The target was a helix-turn-helix transcriptional regulator from Alphaproteobacteria: MDIEFEKLGTDKVVINLDDFEDMLDALAFDRAAVAAHGEAFPFEIAERLLAGENPVRVYRTYRNMTQTTLASQIGLSQAAIAEIESGRKMGSTASLKKIAQALNVDLDDLV

The starting binder was an antibody Fv: VH: QVQLTESGPGLVAPSQSLSITCTVSGFSLTSHYVHWVRQPPGKGLEWLVVILPDGSTYYNSALKSRLSISKDNSKSQVFLKMNSLQTDDTAMYYCARSLSRDYWGQGTTLTVSS VL: DIELTQSPATLSVTPGDSVSLSCRASQSVSNYLHWYQQKSHESPRLLIKYASTLASGIPSRFSGSGSGTDFTLSINSVETEDFGMYFCQQNYDIPYTFGGGTKLEIK

Computed backbone of the complex, before any changes:
């Protein structure tokens, strides 16, 4: 954020009004993004999901995790993860909650 | 002078995909946010998505599974894509640099009808 | 999502009347509440930012007040160019949301 300013007296500055308003908008957004627990994902992630790729696979690979690593963290077999990612199995609600926690995403992101 | 201009297909059949372009001038996409907002006929406004200078994106969760936003900084263009269109996606679509200021495009109408 | 409820849905007045429009948030939005005017076939126009700050170029007959959950847009001595739709908008939480609007129309 490149903001030019001039000092005015001992405790004030003069800045361009557009720059000040841009700064306020950015601060408001940053505060809202933190409050939402939202991680910003690269737009390529949304493109993979729109192309129909399984969400567990999309977020697992984004986290640089193998199926084996994910499975071991939540007490499932690698085969169980593979079945969920292929669409052969739906996954229980309990399993999807553990997957969401391990991948640090919302459960809604996986369904 | 800051200007945003939307362009899109106008009429699209249900189940197809939408692609709308926002072309900007008077500012750089490397230093400013761009939002997409829509307004169904006779109804209120709905915030859709924002793309940040660094390419990070935040989506309205109700539409996240169907939306994608991207940009080309060198062409000064922002792209909105939406899949699986339905008749209730019929709306005026706006791009805006800031929602707390008057940097909105004129909007482009999308009609989803068979 | 933060729901913004505007009332009344329609307000019919004679030019010269003073009016107040209400916006109520489902949870606190602090002062992150803004007011827009929209005339037929136009993009929204910012009137009030951060609850009470008049936007550049907006006549002083417009004013805003409130914080937290209850906000008011006031128009002192309505003029003929003021008829149209009025929306509130919050940027406290993602997703940003808008109120359903109040139509200000001539009686």
């Amino acid at each position: 954020m490149d903001i030019e300013f001039e000092k005015l007296g001992t405790d004030k500055v003069v800045i361009n009004l557009d720059d000040f308003e841009d700064m306020l908008d950015a601060l408001a957004f940053d505060r809202a993004a933190v409050a939402a627990h939202g991680e910003a994902f690269p737009f390529e992630i949304a493109e993979r999901l729109l192309a129909g790729e399984n969400p567990v696979r999309v977020y697992r690979t984004y986290r640089n995790m193998t199926q084996t690593t994910l499975a071991s963290q939540i007490g499932l077999s690698q085969a169980a993860i593979a079945e969920i990612e292929s669409g052969r199995k739906m996954g229980s609600t309990a399993s999807l909650k553990k997957i969401a926690q391990a991948l640090n995403v919302d459960l809604d992101d996986l369904v | 002078q800051v200007q945003l201009t939307e362009s899109g297909p106008g009429l699209v059949a249900p189940s197809q995909s939408l692609s709308i372009t926002c072309t900007v001038s008077g500012f750089s996409l490397t230093s400013h946010y761009v939002h997409w907002v829509r307004q169904p006929p006779g109804k209120g406004l709905e915030w859709l998505v924002v793309i940040l200078p660094d390419g990070s994106t935040y989506y309205n969760s109700a539409l996240k599974s169907r939306l994608s936003i991207s940009k080309d900084n060198s062409k000064s263009q922002v792209f909105l894509k939406m899949n699986s269109l339905q008749t209730d996606d019929t709306a005026m679509y706006y791009c805006a640099r800031s929602l707390s200021r008057d940097y909105w495009g004129q909007g482009t109408t999308l009609t989803v009808s068979s | 999502d933060i729901e913004l409820t505007q009332s009344p849905a329609t307000l019919s007045v004679t030019p010269g009347d003073s009016v107040s429009l209400s916006c109520r948030a489902s949870q606190s939005v602090s002062n992150y509440l803004h007011w827009y005017q929209q005339k037929s076939h136009e993009s929204p126009r910012l009137l009030i930012k951060y609850a009470s700050t008049l936007a550049s170029g907006i006549p002083s007959r417009f004013s805003g007040s409130g914080s937290g959950t209850d906000f008011t847009l006031s128009i002192n001595s309505v003029e003929t160019e003021d008829f149209g739709m009025y929306f509130c908008q919050q940027n406290y939480d993602i997703p940003y949301t808008f109120g359903g609007g109040t139509k200000l129309e001539i009686k």

Binder residues are marked HC (heavy chain) or LC (light chain) and numbered sequentially along each chain, while unmarked residues belong to the target. All structures and binding effects here were predicted by computation, and none was measured.

The site was largely helical. An acidic stretch (D18, E21, D22, D25) faced the arginines and serines of CDR-H3. Further along, F29 and neighboring alanines formed a nonpolar patch contacted by both chains. CDR-H2 and the adjacent HC framework reached the loop at A40 and F41 and the helix bearing F43.

The first candidate combined HC S100->Y, LC I94->T and LC Y96->M, and predicted affinity fell. HC S100 had hydrogen-bonded to D25, while both LC residues had rested against F29. The new complex could not be modelled reliably, so the responsible change was unclear. The starting design remained the parent sequence, the best so far and the basis for the next candidate.

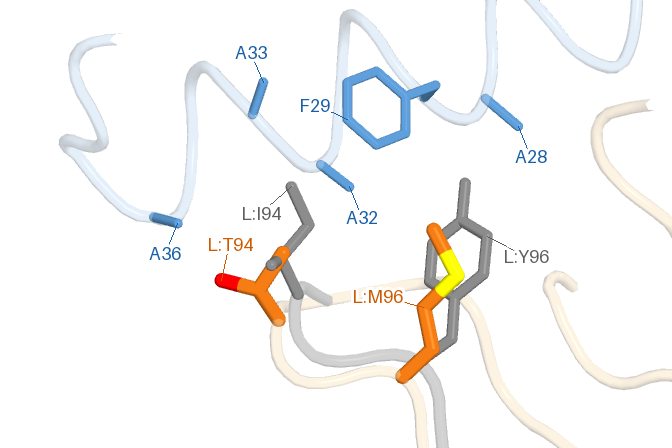
LC I94->T and LC Y96->M are overlaid on the parent pose near F29, A32 and A33, with old side chains gray, new ones orange and target residues blue. Dashes in these pictures mark polar contacts in a single prediction; the discussion ignores those that don't recur across predictions.

HC Y33->N, HC R101->N and LC I94->P together also lowered predicted affinity. The original tyrosine and isoleucine had touched F29, and the arginine had formed salt bridges with D18 and D22. Two regions were thus altered at once, with no dependable structure to show which suffered.

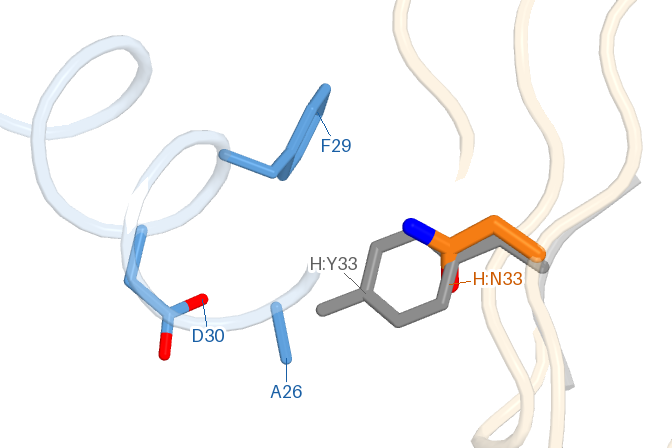
HC Y33->N is overlaid on the parent pose beside A26, F29 and D30.

With HC R97->V, HC R101->V and LC Y32->W, predicted affinity fell. Both arginines had paired with D22, and the tyrosine had lain against A28. The new geometry was uncertain, but removing two positive charges opposite an acidic surface was a plausible cost.

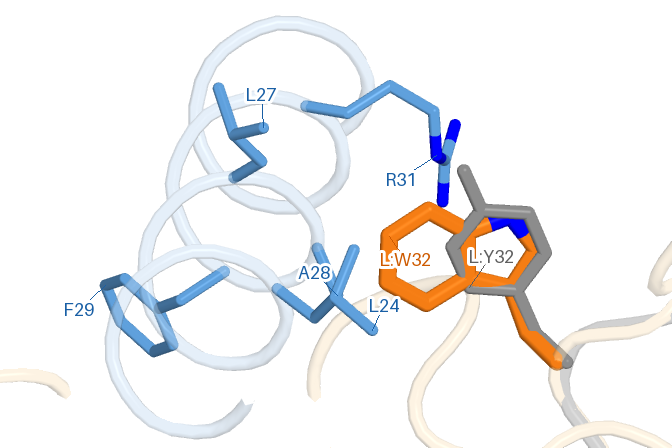
LC Y32->W is superimposed on the parent pose near L24, A28 and R31.

HC H32->Y, LC D93->V and LC Y96->F left predicted affinity about level. HC Y32 kept the hydrogen bond to D22 and added packing there, LC F96 reached A32 as well as F29, and LC V93 only grazed R31. Elsewhere, a hydrogen bond to D25 appeared and one to D18 vanished, so gains and losses may have cancelled. The set was not kept.

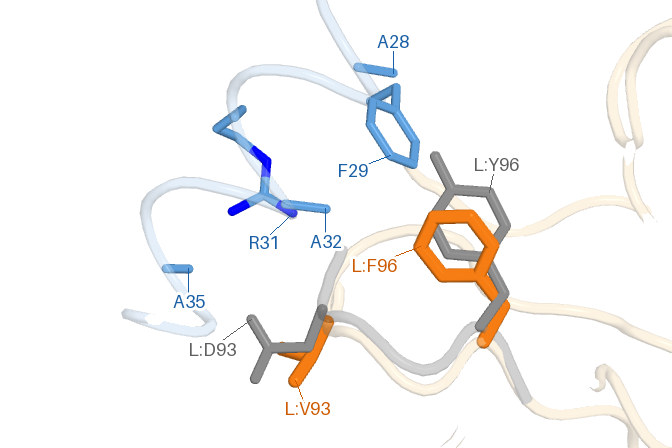
LC Y96->F and LC D93->V appear with F29, R31 and A32.

The single substitution LC I94->G reduced predicted affinity. Isoleucine had covered F29, A32 and A33, whereas glycine has no side chain and makes a loop more flexible. Lost nonpolar contact was the likely explanation, although the candidate could not be placed with confidence.

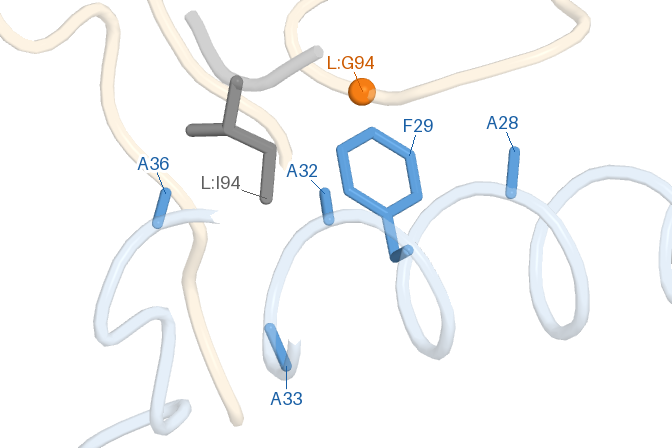
LC I94->G is shown opposite F29, A32 and A33.

HC R101->N alone made little difference to predicted affinity and was not adopted. Asparagine gave up the salt bridges to D18 and D22, but still hydrogen-bonded to the D18 backbone and touched E21. It also hydrogen-bonded to D22, while HC H32 ceased to do so. A neutral polar side chain apparently sufficed here.

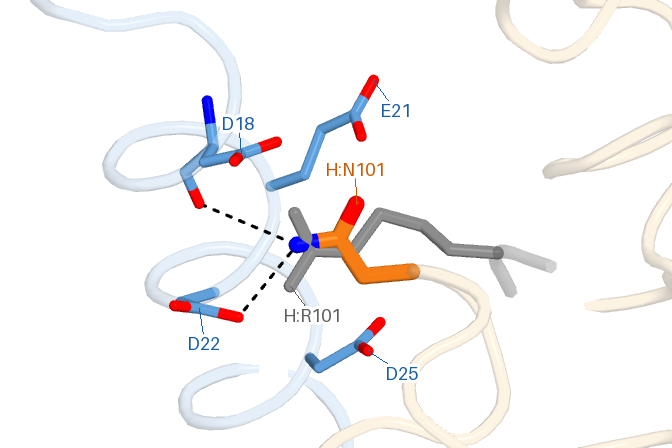
HC R101->N is shown among D18, E21, D22 and D25.

Next came HC Y59->E, HC Y103->A and LC I94->V, for which predicted affinity fell. HC Y59 had only brushed A46. Alanine could not reproduce the hydrogen bond from HC Y103 to D18, and valine offered the F29 patch one carbon fewer than isoleucine. Without a trustworthy pose, these remained possible causes only.

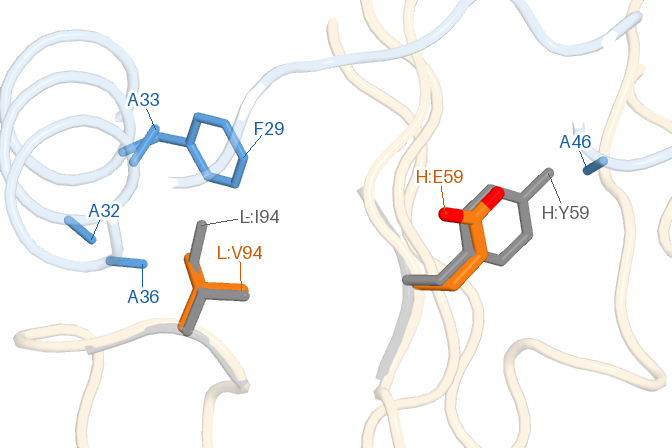
LC I94->V and HC Y59->E are overlaid on the parent pose with F29, A33 and A46.

HC H32->Y, HC Y33->N and HC T57->L raised predicted affinity. HC Y32 retained the hydrogen bond to D22 and packed against both D22 and M1. The smaller HC N33 left A26 and scarcely reached F29. Like the threonine before it, HC L57 bonded to the F41 backbone and contacted F43, whose ring may have preferred a wholly nonpolar neighbor. No substitution could be credited alone, and all three entered the parent sequence.

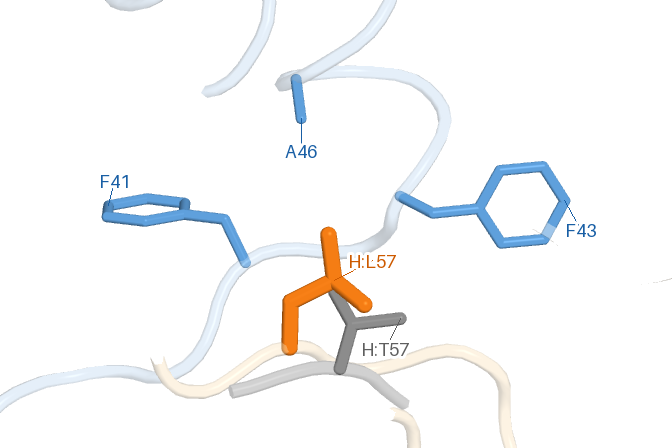
HC T57->L is drawn beside F41, F43 and A46.

On this background, HC S56->K, LC N91->L and LC Y96->F sent predicted affinity sharply down. All three original residues had made only glancing contacts, the serine with the A40 to P42 loop and the others with the helix around A28. Those contacts did not explain so large a loss, and no reliable pose emerged.

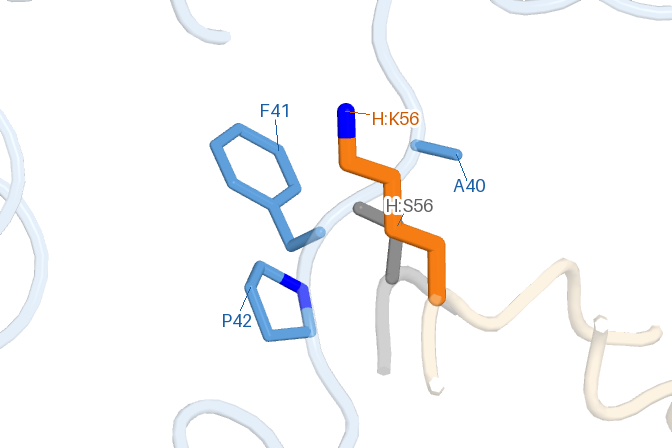
HC S56->K is shown next to A40, F41 and P42.

With HC S56->F alone, predicted affinity rose greatly. Where serine had merely skimmed A40, F41 and P42, phenylalanine packed against all three. A broad aromatic ring suits such nonpolar residues, proline included, and probably buried surface that serine had left open. This candidate became the parent sequence.

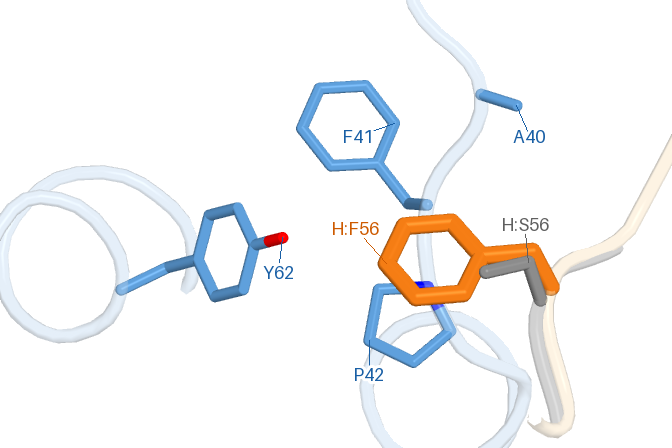
HC S56->F is shown with A40, F41, P42 and Y62.

LC Y32->E left predicted affinity essentially unchanged. Packing against A28 was exchanged for a salt bridge with R31, perhaps an even trade because charged groups must shed water to pair. The parent sequence kept its tyrosine.

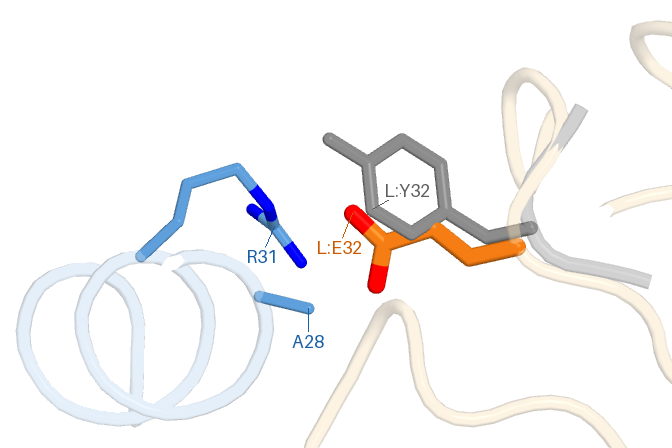
LC Y32->E appears beside A28 and R31.

Combining HC N33->Y, HC Y58->M and HC R101->N caused a steep fall in predicted affinity. HC Y58 had spanned F29, A33 and A40. Losing its ring was a reasonable suspect, since tyrosine at HC 33 and asparagine at HC 101 had been tolerated together earlier. However, the background had since changed, and the new contacts could not be established.

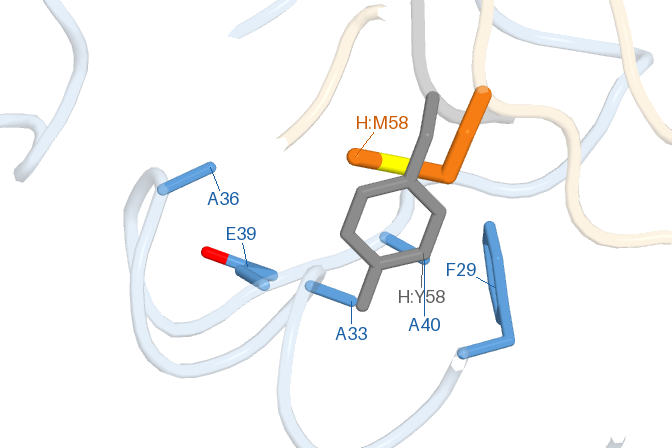
HC Y58->M is drawn with F29, A33 and A40.

After HC D54->G, predicted affinity held steady. Neither residue made lasting contact with the target, consistent with a position outside the interface. The substitution was not carried forward.

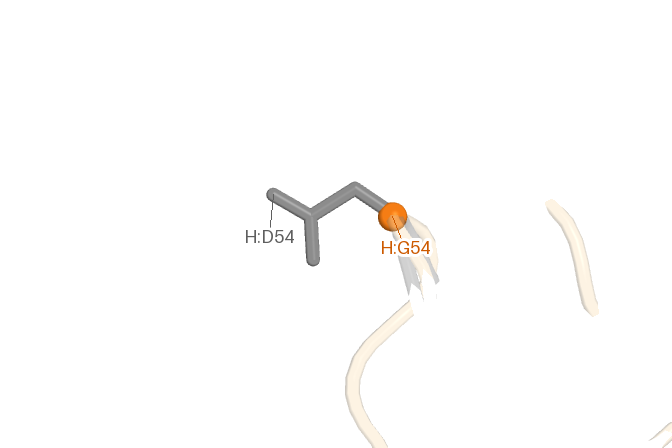
HC D54->G is shown with no target residue near enough to draw.

HC L52->S, HC P53->K and LC D93->V brought a rise in predicted affinity. HC S52 still contacted F29, and HC N33 now packed there too. HC 53 stayed clear of the target, and LC 93 remained at the fringe of R31 and A32. The shift toward positive charge may have suited this acidic target, but the contacts did not settle the cause. All three joined the parent sequence.

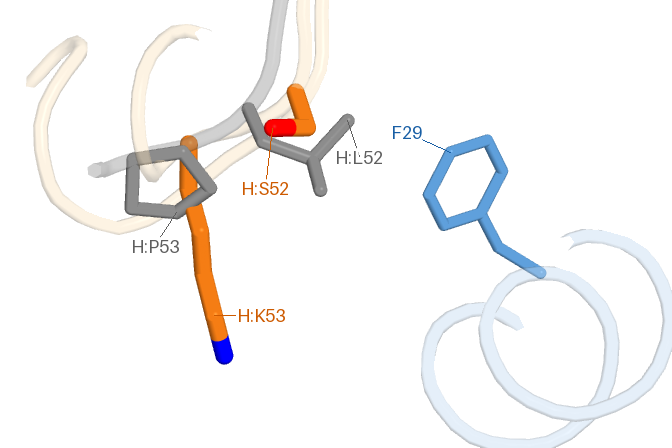
HC L52->S and HC P53->K appear with F29.

For HC I51->T, HC Y58->R and LC Y50->A, predicted affinity fell. Threonine lost the isoleucine's contact with F43, and arginine kept A33 and A40 but no longer reached F29. Alanine surrendered both the packing against L24 and a hydrogen bond to its backbone. New contacts elsewhere, including HC H35 with F29, apparently did not compensate.

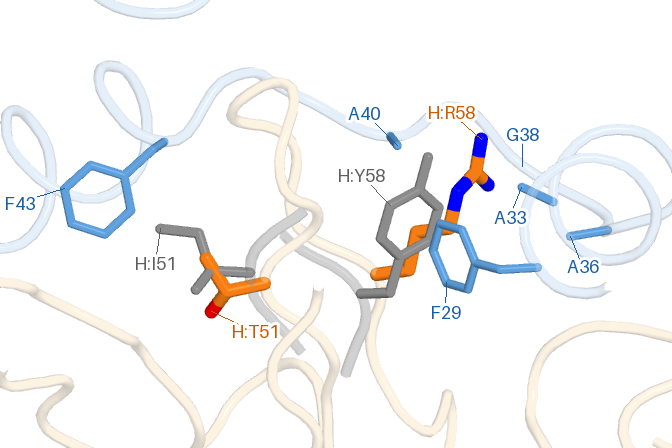
HC Y58->R and HC I51->T are shown with F29, A33, A40 and F43.

HC V50->I, HC I51->S and LC Y50->H likewise lowered predicted affinity. The HC positions kept their respective contacts with F29 and F43, although framework packing on F43 shifted from HC S70 to HC I69. Histidine lost the tyrosine's hold on L24. That loss, shared with the previous candidate, suggested a role for LC Y50, though HC I51 had also changed both times.

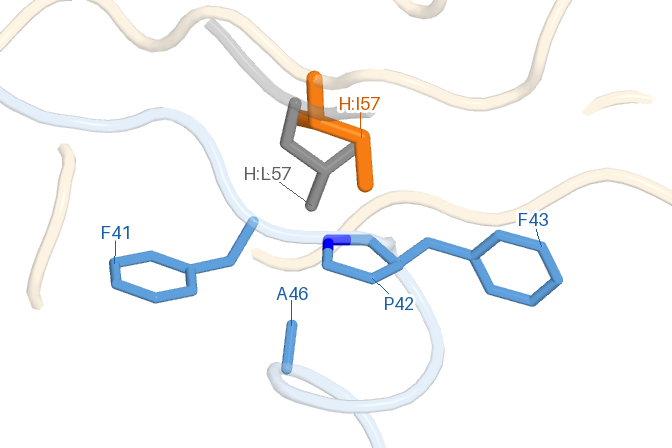
HC L57->I, from a separate candidate, is overlaid on the parent pose near F41, P42 and F43.

Between those two candidates came HC L57->I, HC S100->Q and HC R101->Y, with a large fall in predicted affinity. Leucine had lain against F43 while pairing with the F41 backbone, serine had bonded to D25, and arginine had bridged to D18 and D22. Branching near the backbone or a poor fit at the acidic stretch might have been responsible, but the pose was too uncertain to tell. None of these three candidates replaced the parent sequence.

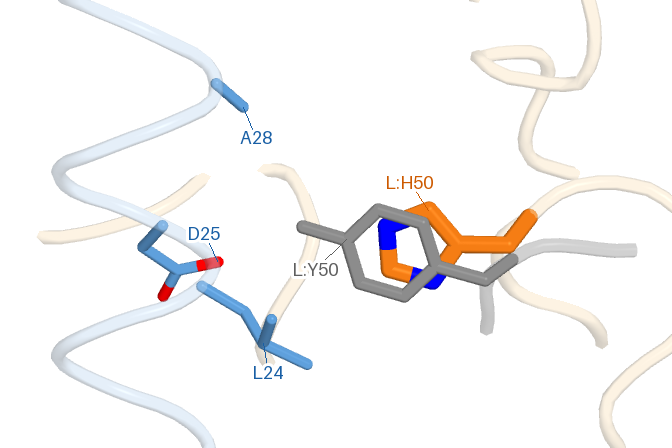
LC Y50->H is shown beside L24, D25 and A28.

The best design carried HC H32->Y, HC Y33->N, HC L52->S, HC P53->K, HC S56->F, HC T57->L and LC D93->V, and its predicted affinity was far above that of the start: VH: QVQLTESGPGLVAPSQSLSITCTVSGFSLTSYNVHWVRQPPGKGLEWLVVISKDGFLYYNSALKSRLSISKDNSKSQVFLKMNSLQTDDTAMYYCARSLSRDYWGQGTTLTVSS VL: DIELTQSPATLSVTPGDSVSLSCRASQSVSNYLHWYQQKSHESPRLLIKYASTLASGIPSRFSGSGSGTDFTLSINSVETEDFGMYFCQQNYVIPYTFGGGTKLEIK

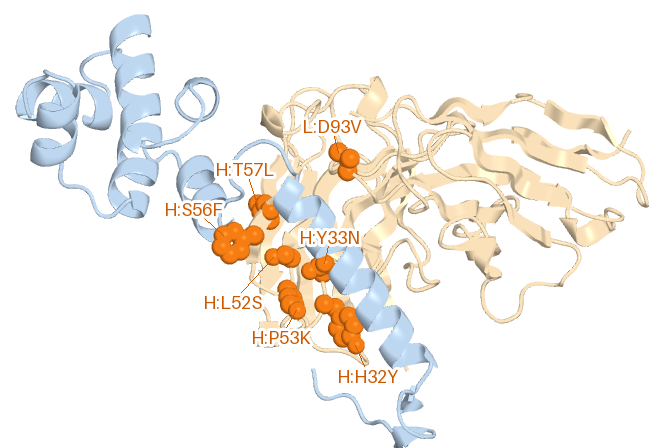
The final complex has the target in pale blue, the binder in pale orange and the side chains that differ from the start as orange spheres.

The predictions favored nonpolar coverage of A40 through F43, most clearly by phenylalanine at HC 56, alongside leucine at HC 57 and backbone hydrogen bonds to F41 and F43. Around F29, they favored isoleucine at LC 94 and, less certainly, tyrosine at HC 58, while small polar residues were accommodated at HC 33 and HC 52. The acidic stretch was served by positive charges and hydrogen-bond donors at HC Y32, HC R97, HC S98, HC S100 and LC K49, with either arginine or asparagine at HC 101. The predictions argued against glycine at LC 94 and, from combined substitutions only, against making both CDR-H3 arginines nonpolar, enlarging HC S100 or replacing HC I51 or LC Y50.